Scientist: The target is a gamma carbonic anhydrase family protein: MIQTYRNHTPRIDATCFVADNATIIGDVTMKADASVWFGSVIRGDKDHIEIGEGSNIQDNCTLHTDPQHVLTIGKHVTVGHNAILHGCHIEDEVLIGMGAIILNGAHIGSHSIIGAGALVTEHMQIPKNSIVVGCPAKVIKTISAQQIQEIQDNAMHYAQLGKEYKEM

The starting design is an 80-residue minibinder: GRDFPAEFMVIVRLFNNPGGLIQEEIDALRQLKKDVQEKYKKDGMPENFTLIIEISVLLDHAEEVKALYSDEEIAANAKV

Predicted complex (target, then binder):
């Protein structure tokens, strides 16, 4: 369901895949080749949500905001199943592990992996090139070149899968 | 059939719990990674590729933590 909220209609690039049972409401922008998968809820009813080019929001995610806490997701980002992103800033080429929670004002630097089930607390600043795990989250090491390539490949694979689902 | 994402999240919840059983979680992550890799070789599905990345991150971390404990400490935790 794609729905206007007050004066804000979701702006979704024609190349995007949006699952039939996903919910996208209000002030939401999806750039080219982005995808939103089954059961996800994206509510731009308090502030802006942006989903960058080629990024994938996997099954049953919750994307929301508070006033003055814009949610921005960069290019080629993977948001794993059942993740909760709330008013945070995700730079390009990040992988958010399944079931992770990222709260208002948090910043995830490019080429980082947030481990499955991690809790990134309010206003936490994660440097670029970080491997992050735990509840609460902790930076445990610097990412490898191979892992950066895997993030990029994963985003490309999901963009291709989204195109396949659109053509069905 | 198997639900690999669900199996993984069970291990993640146990791993993130203070005082969890590190050896059993490591063994479970190793076996799960093998099983998902075999599935990915057959189906090429992106969801399995993503899961291999996520398992690898936690497995690497768990093995580094284990290397910091003595064998006696690990054995004591396994009995709890």
């Amino acid at each position: 369901m794609i729905q206007t909220y007050r004066n804000h209609t979701p702006r979704i690039d024609a190349t995007c895949f949006v699952a039939d049972n996903a919910t996208i409401i209000g002030d939401v922008t999806m750039k080219a080749d982005a995808s939103v998968w089954f059961g996800s809820v994206i509510r731009g009813d308090k502030d802006h949500i942006e989903i960058g080019e080629g990024s994938n929001i996997q099954d049953n995610c919750t994307l929301h905001t508070d006033p003055q806490h814009v949610l921005t997701i960069g290019k080629h980002v993977t948001v794993g199943h059942n993740a909760i992103l709330h008013g945070c800033h995700i730079e390009d080429e990040v992988l958010i592990g399944m079931g992770a929670i990222i709260l208002n004002g948090a910043h995830i630097g490019s080429h980082s992996i947030i481990g499955a089930g991690a809790l990134v607390t309010e206003h936490m600043q994660i440097p670029k090139n970080s491997i992050v795990v735990g509840c609460p989250a902790k930076v445990i090491k610097t990412i490898s070149a191979q892992q950066i390539q895997e993030i990029q490949d994963n985003a490309m694979h999901y963009a291709q899968l989204g195109k396949e689902y659109k053509e069905m | 059939g198997r639900d690999f994402p669900a199996e993984f999240m069970v291990i993640v919840r146990l791993f993130n719990n203070p005082g969890g059983l590190i050896q059993e979680e490591i063994d479970a992550l190793r076996q799960l990674k093998k099983d998902v890799q075999e599935k990915y070789k057959k189906d090429g599905m992106p969801e399995n590729f993503t899961l291999i990345i996520e398992i690898s991150v936690l497995l690497d971390h768990a093995e580094e933590v284990k290397a910091l404990y003595s064998d006696e400490e690990i054995a004591a935790n396994a009995k709890v």

Where do they meet?

Colleague: The binder's first helix lies against target loop residues Met98 and Ala116. Its third helix runs from a target helix bearing Glu150, Asp153, Asn154, His157, Tyr158 and Leu161, across Leu95, Met98 and Ile113, to strand residues Ile140 and Lys141. All structures and binding effects here are predictions, not measurements.

Scientist: In the first round, is binding preserved with the binder substitution Pro46→Leu?

Colleague: No, it's predicted to fall sharply. Leucine touches the same target residues as this third-helix proline, His157, Tyr158 and Leu161, but the binder shifts and its Phe49 loses target Asp153 and His157. Proline's compact, rigid ring may help seat the helix.

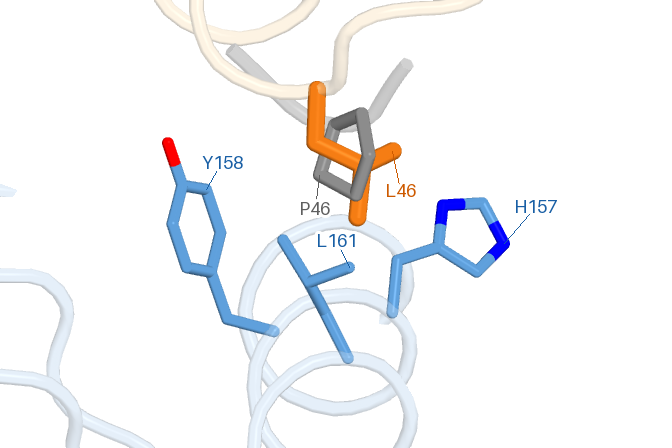
Pro46→Leu beside target His157, Tyr158 and Leu161, with the old side chain gray, the new one orange and target residues blue. Throughout, dashed lines are the polar contacts of just the one model drawn; the text counts only contacts that most of the models share.

Scientist: Up, down or flat: how does Glu47→Phe affect binding?

Colleague: Far down, as modelled. The glutamate only grazes target Tyr158, yet with phenylalanine the binder cannot be placed reliably, so contacts offer no explanation.

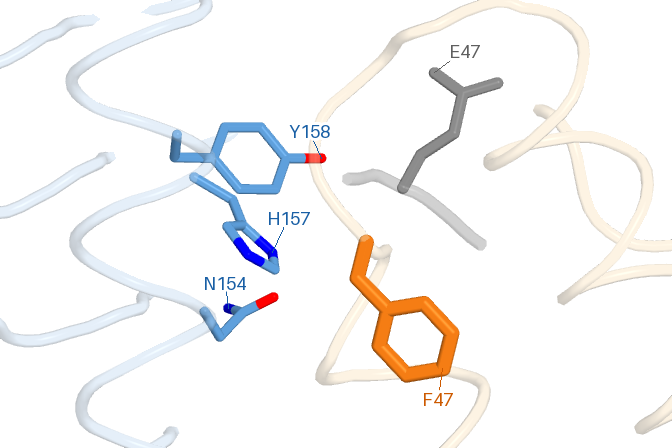
Glu47→Phe, overlaid on the earlier design's pose, near target Asn154, His157 and Tyr158.

Scientist: Is Phe49→Trp an improvement?

Colleague: No, predicted binding is about the same. Phenylalanine rests against target Glu150, Asp153, Asn154 and His157. Tryptophan keeps only Glu150 and Asn154, and binder Ile53 loses target Asn154. Perhaps the broader ring compensates.

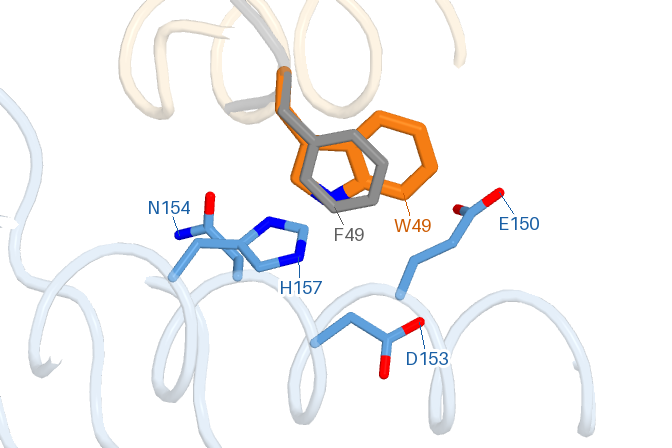
Phe49→Trp beside target Glu150, Asp153, Asn154 and His157.

Scientist: Does binding hold with Ile53→Val, a turn further along?

Colleague: No, it's expected to weaken. Isoleucine reaches target Leu95, Glu150 and Asn154, while the shorter valine reaches only Glu150. Losing the hydrophobic contact with Leu95 is a plausible cause.

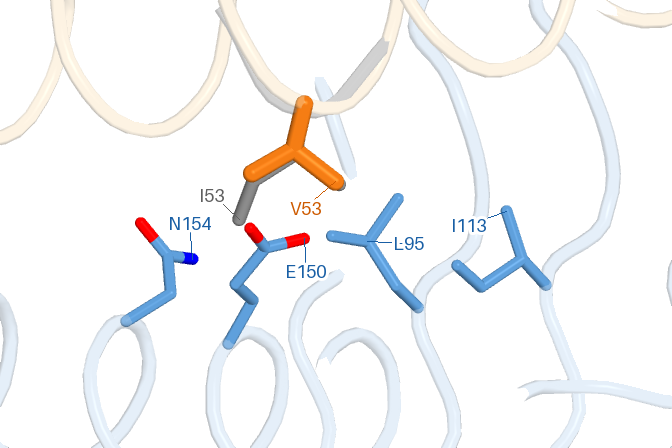
Ile53→Val beside target Leu95, Ile113, Glu150 and Asn154.

Scientist: Which way does Pro18→Lys move binding?

Colleague: Up, in the prediction, making this the best design so far. Neither residue at this first-helix position holds a target contact, and binder Ile53 loses target Asn154, so contacts don't explain the gain. Replacing proline might ease the local backbone. Lys18 carries forward.

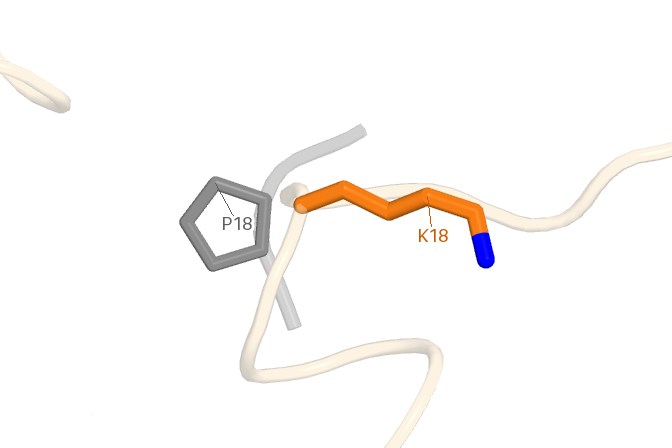
Pro18→Lys, with no target residue close enough to draw.

Scientist: Does Phe49→Tyr improve on that?

Colleague: No, computed binding is neither better nor worse, so Phe49 stays. Tyrosine keeps the ring against target Glu150, Asp153, Asn154 and His157, and its hydroxyl apparently adds little.

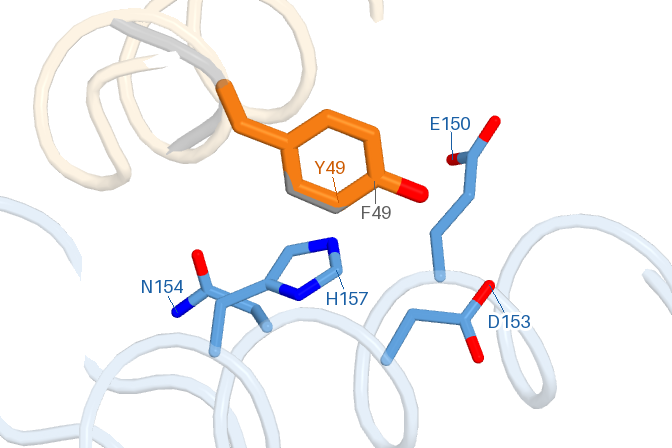
Phe49→Tyr beside target Glu150, Asp153, Asn154 and His157.

Scientist: Is binding preserved with Asn16→Trp, in the first helix?

Colleague: No, the model has it reduced. Asparagine hydrogen-bonds to the backbone of target Gly117 and lies against Gly134 and Cys135. Tryptophan touches all of them but loses the bond, which bulk seemingly cannot replace. Packing against target Asn154 also passes from binder Thr50 to Ile53.

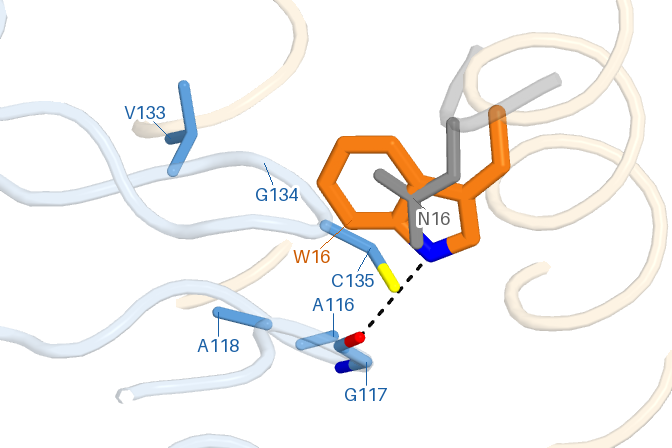
Asn16→Trp beside target Gly117, Gly134 and Cys135.

Scientist: Up, down or flat for Phe49→Val?

Colleague: Predicted binding goes down. Valine gives up the ring's spread across the target helix and merely brushes its Asn154. Binder Thr50 loses its packing there too, and new contacts from binder Pro46 and Val57 don't compensate. Since tyrosine and tryptophan are tolerated, a large aromatic surface seems to matter.

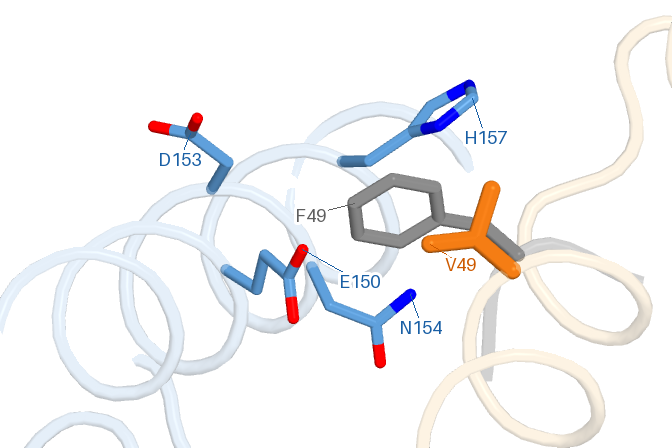
Phe49→Val beside target Glu150, Asp153, Asn154 and His157.

Scientist: Does Glu47→Asp make a better binder?

Colleague: No, expected binding is much the same, and Glu47 stays. Glutamate skims target His81 and Tyr158, whereas aspartate hydrogen-bonds to Tyr158. The shorter acid appears an adequate stand-in.

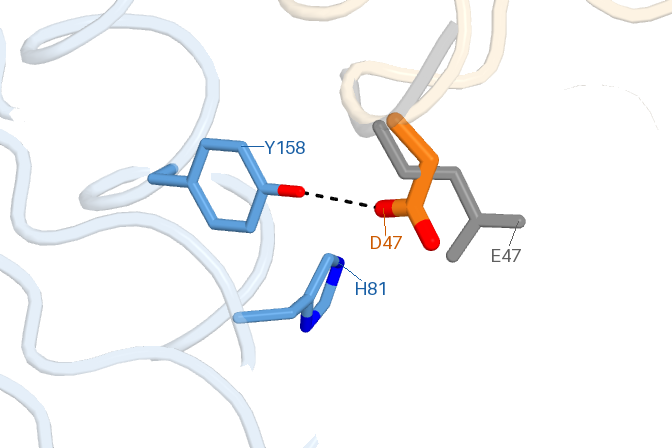
Glu47→Asp beside target His81 and Tyr158.

Scientist: Is binding maintained with Asn77→Ser, in the fourth helix?

Colleague: Yes, essentially preserved in the model, though the substitution isn't kept. Serine drops asparagine's contact with target Pro136, while binder Ile53 regains target Asn154. The Pro136 contact looks dispensable.

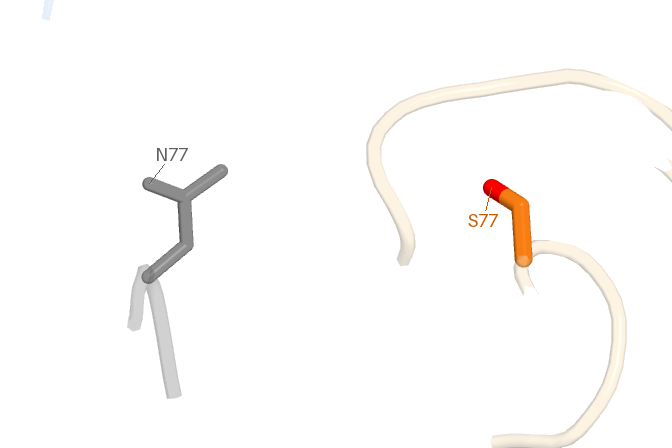
Asn77→Ser, with the old binder overlaid on the new pose and no target residue close enough to draw.

Scientist: And Asn77→Glu: up, down or flat?

Colleague: Up, by prediction, so Glu77 joins Lys18 in the best design so far. Glutamate also leaves target Pro136 and finds no lasting partner. Binder Leu68 loses target Val133 and Lys138, and binder Tyr69 loses its hydrogen bond to the backbone of target Cys135. These losses don't explain a gain. Glutamate favors helices more than asparagine or serine does, which might help.

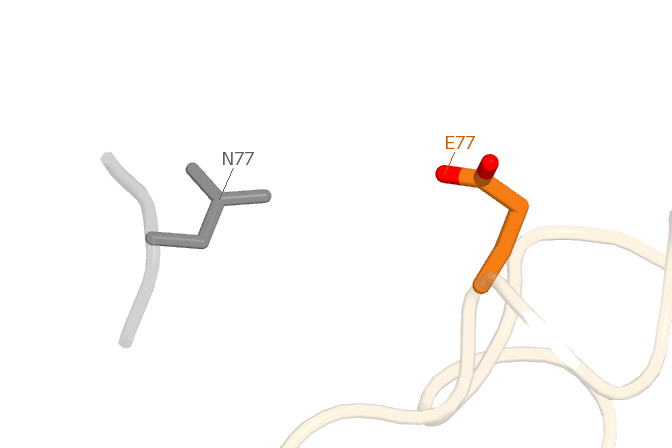
Asn77→Glu, with the old binder overlaid on the new pose and no target residue close enough to draw.

Scientist: Is Pro5→Met, in the first helix, an improvement?

Colleague: No, a predicted regression. Methionine keeps proline's contact with target Met98 and adds His81, and the contacts of binder Leu68 and Tyr69 return. That added contact leaves the decline unexplained, though proline's rigidity may suit this end of the helix.

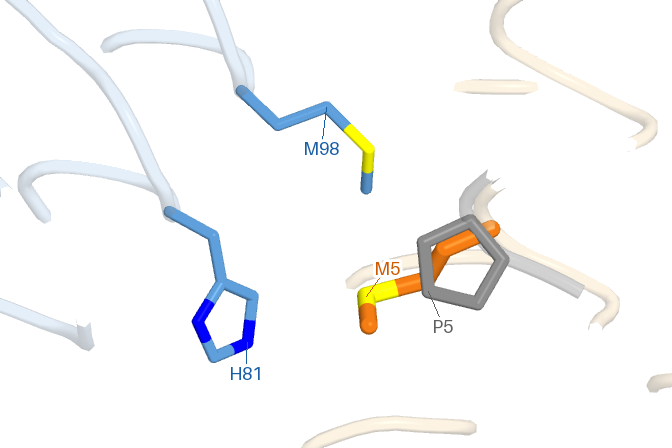
Pro5→Met beside target His81 and Met98.

Scientist: Is binding preserved with Glu54→His, in the third helix?

Colleague: No, computed binding drops steeply. Glutamate lies against target Gly97 and Met98 and hydrogen-bonds to the Met98 backbone. Histidine touches target Leu95 and Gly97 but loses Met98 altogether. A carboxylate is a good acceptor for a backbone NH, so this probably removes an anchor.

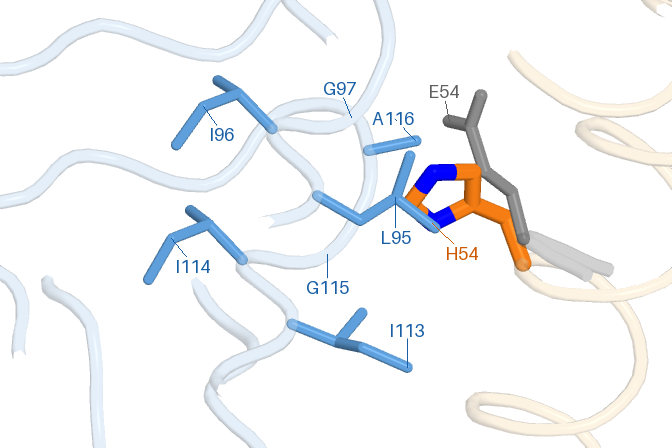
Glu54→His beside target Leu95, Ile96 and Gly97.

Scientist: Which direction does Glu54→Tyr take it?

Colleague: Far down, in the model. Tyrosine covers target Leu95, Gly97 and Met98, but bonds to the backbone of Ile96 instead of Met98. Both replacements suggest that glutamate's particular bond, charge or slim shape matters more than coverage.

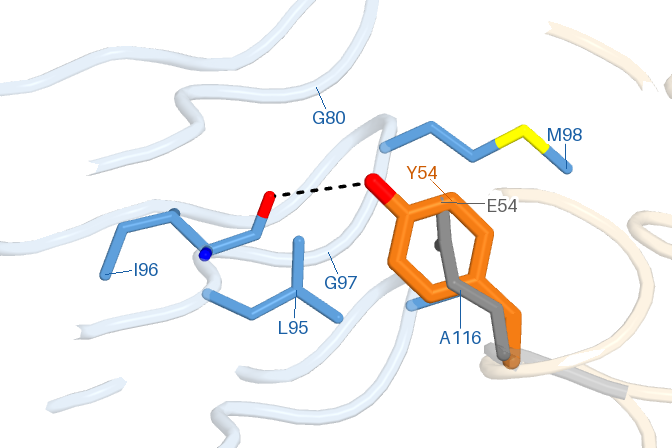
Glu54→Tyr beside target Leu95, Ile96, Gly97 and Met98.

Scientist: Does Ala28→Lys, in the second helix, improve binding?

Colleague: No, it's predicted to be worse. Neither residue steadily touches the target, and binder Leu68 and Tyr69 regain their contacts, so the interface gives no clear reason. The cost may lie within the binder's fold.

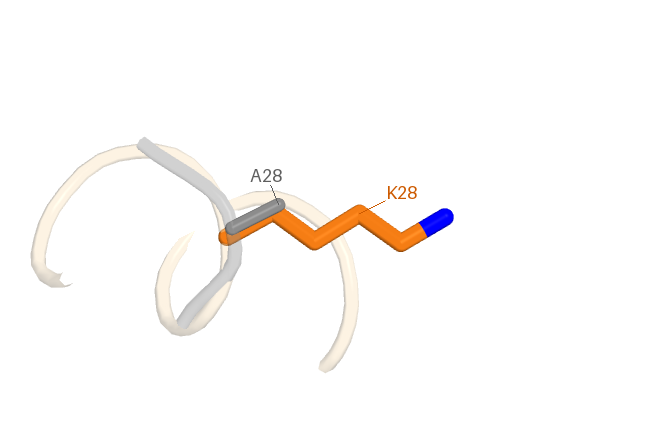
Ala28→Lys, with no target residue close enough to draw.

Scientist: Does binding hold with Glu47→Ile?

Colleague: No, it's expected to be greatly reduced. In the best design so far, Glu47's backbone hydrogen-bonds to target Tyr158. Isoleucine loses that bond and only grazes target His157. Binder Pro46 comes off target Tyr158 and Leu161, and binder Phe49 off His157. New hydrogen bonds from binder Thr50 to target Gln58 and Asn154 don't make up for it.

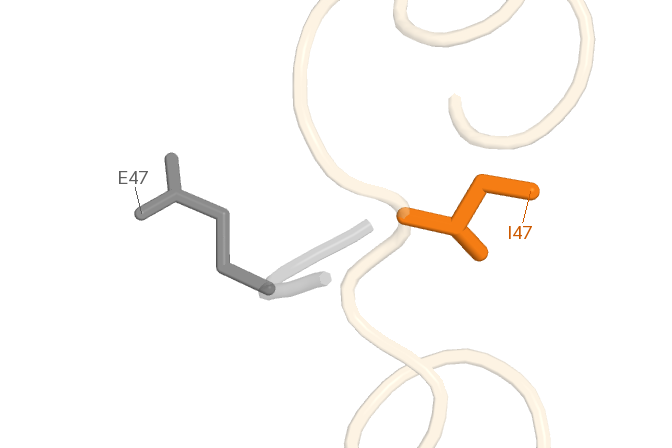
Glu47→Ile, with the old binder overlaid on the new pose and no target residue close enough to draw.

Scientist: Up, down or flat with Asn16→Gln?

Colleague: Flat, as computed, so Asn16 stays. Glutamine loses the packing against target Gly134 and Cys135 but keeps the bond to Gly117's backbone. Tryptophan does the reverse and fares worse, suggesting that the bond is what counts.

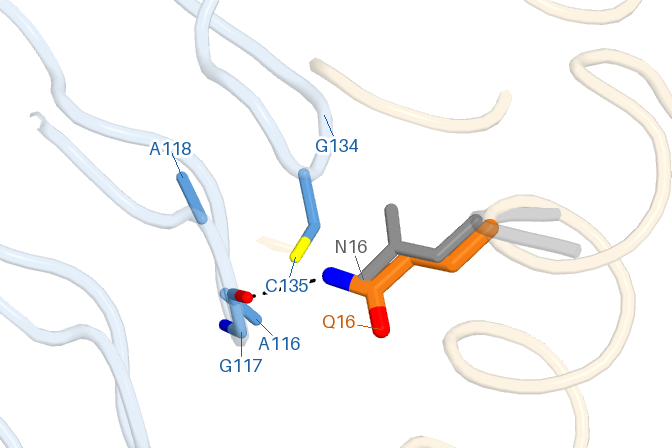
Asn16→Gln beside target Gly117, Gly134 and Cys135.

Scientist: Is Glu47→Leu an improvement?

Colleague: No, a large predicted regression. Leucine loses the bond to target Tyr158 and makes no stable contact. As with isoleucine, binder Thr50 gains hydrogen bonds while binder Pro46 leaves target Tyr158 and Leu161. Because the lost bond uses the binder's backbone, the side chain may act indirectly, by influencing how the helix sits.

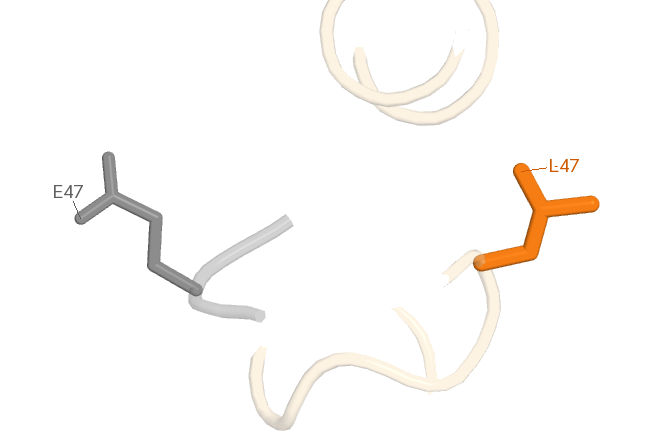
Glu47→Leu, with the old binder overlaid on the new pose and no target residue close enough to draw.

Scientist: Which design is best overall?

Colleague: Pro18→Lys/Asn77→Glu, which has a confidently modelled interface and is predicted to be far better than the start: GRDFPAEFMVIVRLFNNKGGLIQEEIDALRQLKKDVQEKYKKDGMPENFTLIIEISVLLDHAEEVKALYSDEEIAAEAKV

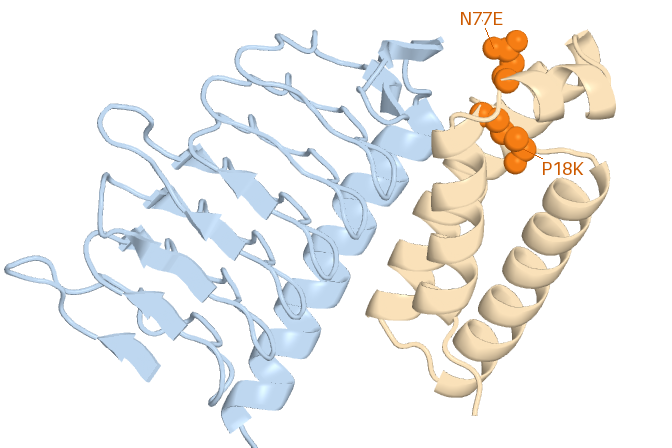
The whole final complex, with the target pale blue, the binder pale orange and the side chains from Pro18→Lys/Asn77→Glu as orange spheres.

Scientist: So what does this target want from a binder?

Colleague: The predictions favor keeping the third helix as the core of the interface. That means proline at 46 against target His157, Tyr158 and Leu161, an acid at 47 near target Tyr158, an aromatic ring at 49 along the target helix, isoleucine's reach at 53 toward target Leu95, and glutamate at 54 for the backbone of target Met98. In the first helix, they favor proline at 5 and an amide at 16 for the backbone of target Gly117.

Binder Phe8, Met9 and Val12 cover the target's Met98 and Ala116 patch, while binder Val57, His61 and Glu64 meet target Ile113, Ile140 and Lys141, the last through a salt bridge, though no round tests these positions.

The predictions disfavor hydrophobic residues at 47, aromatic rings at 54, valine at 49 or 53, leucine at 46, tryptophan at 16, methionine at 5 and lysine at 28. The modelled gains come from Lys18 and Glu77, neither in steady contact with the target, which favors preserving the central contacts and exploring positions outside them.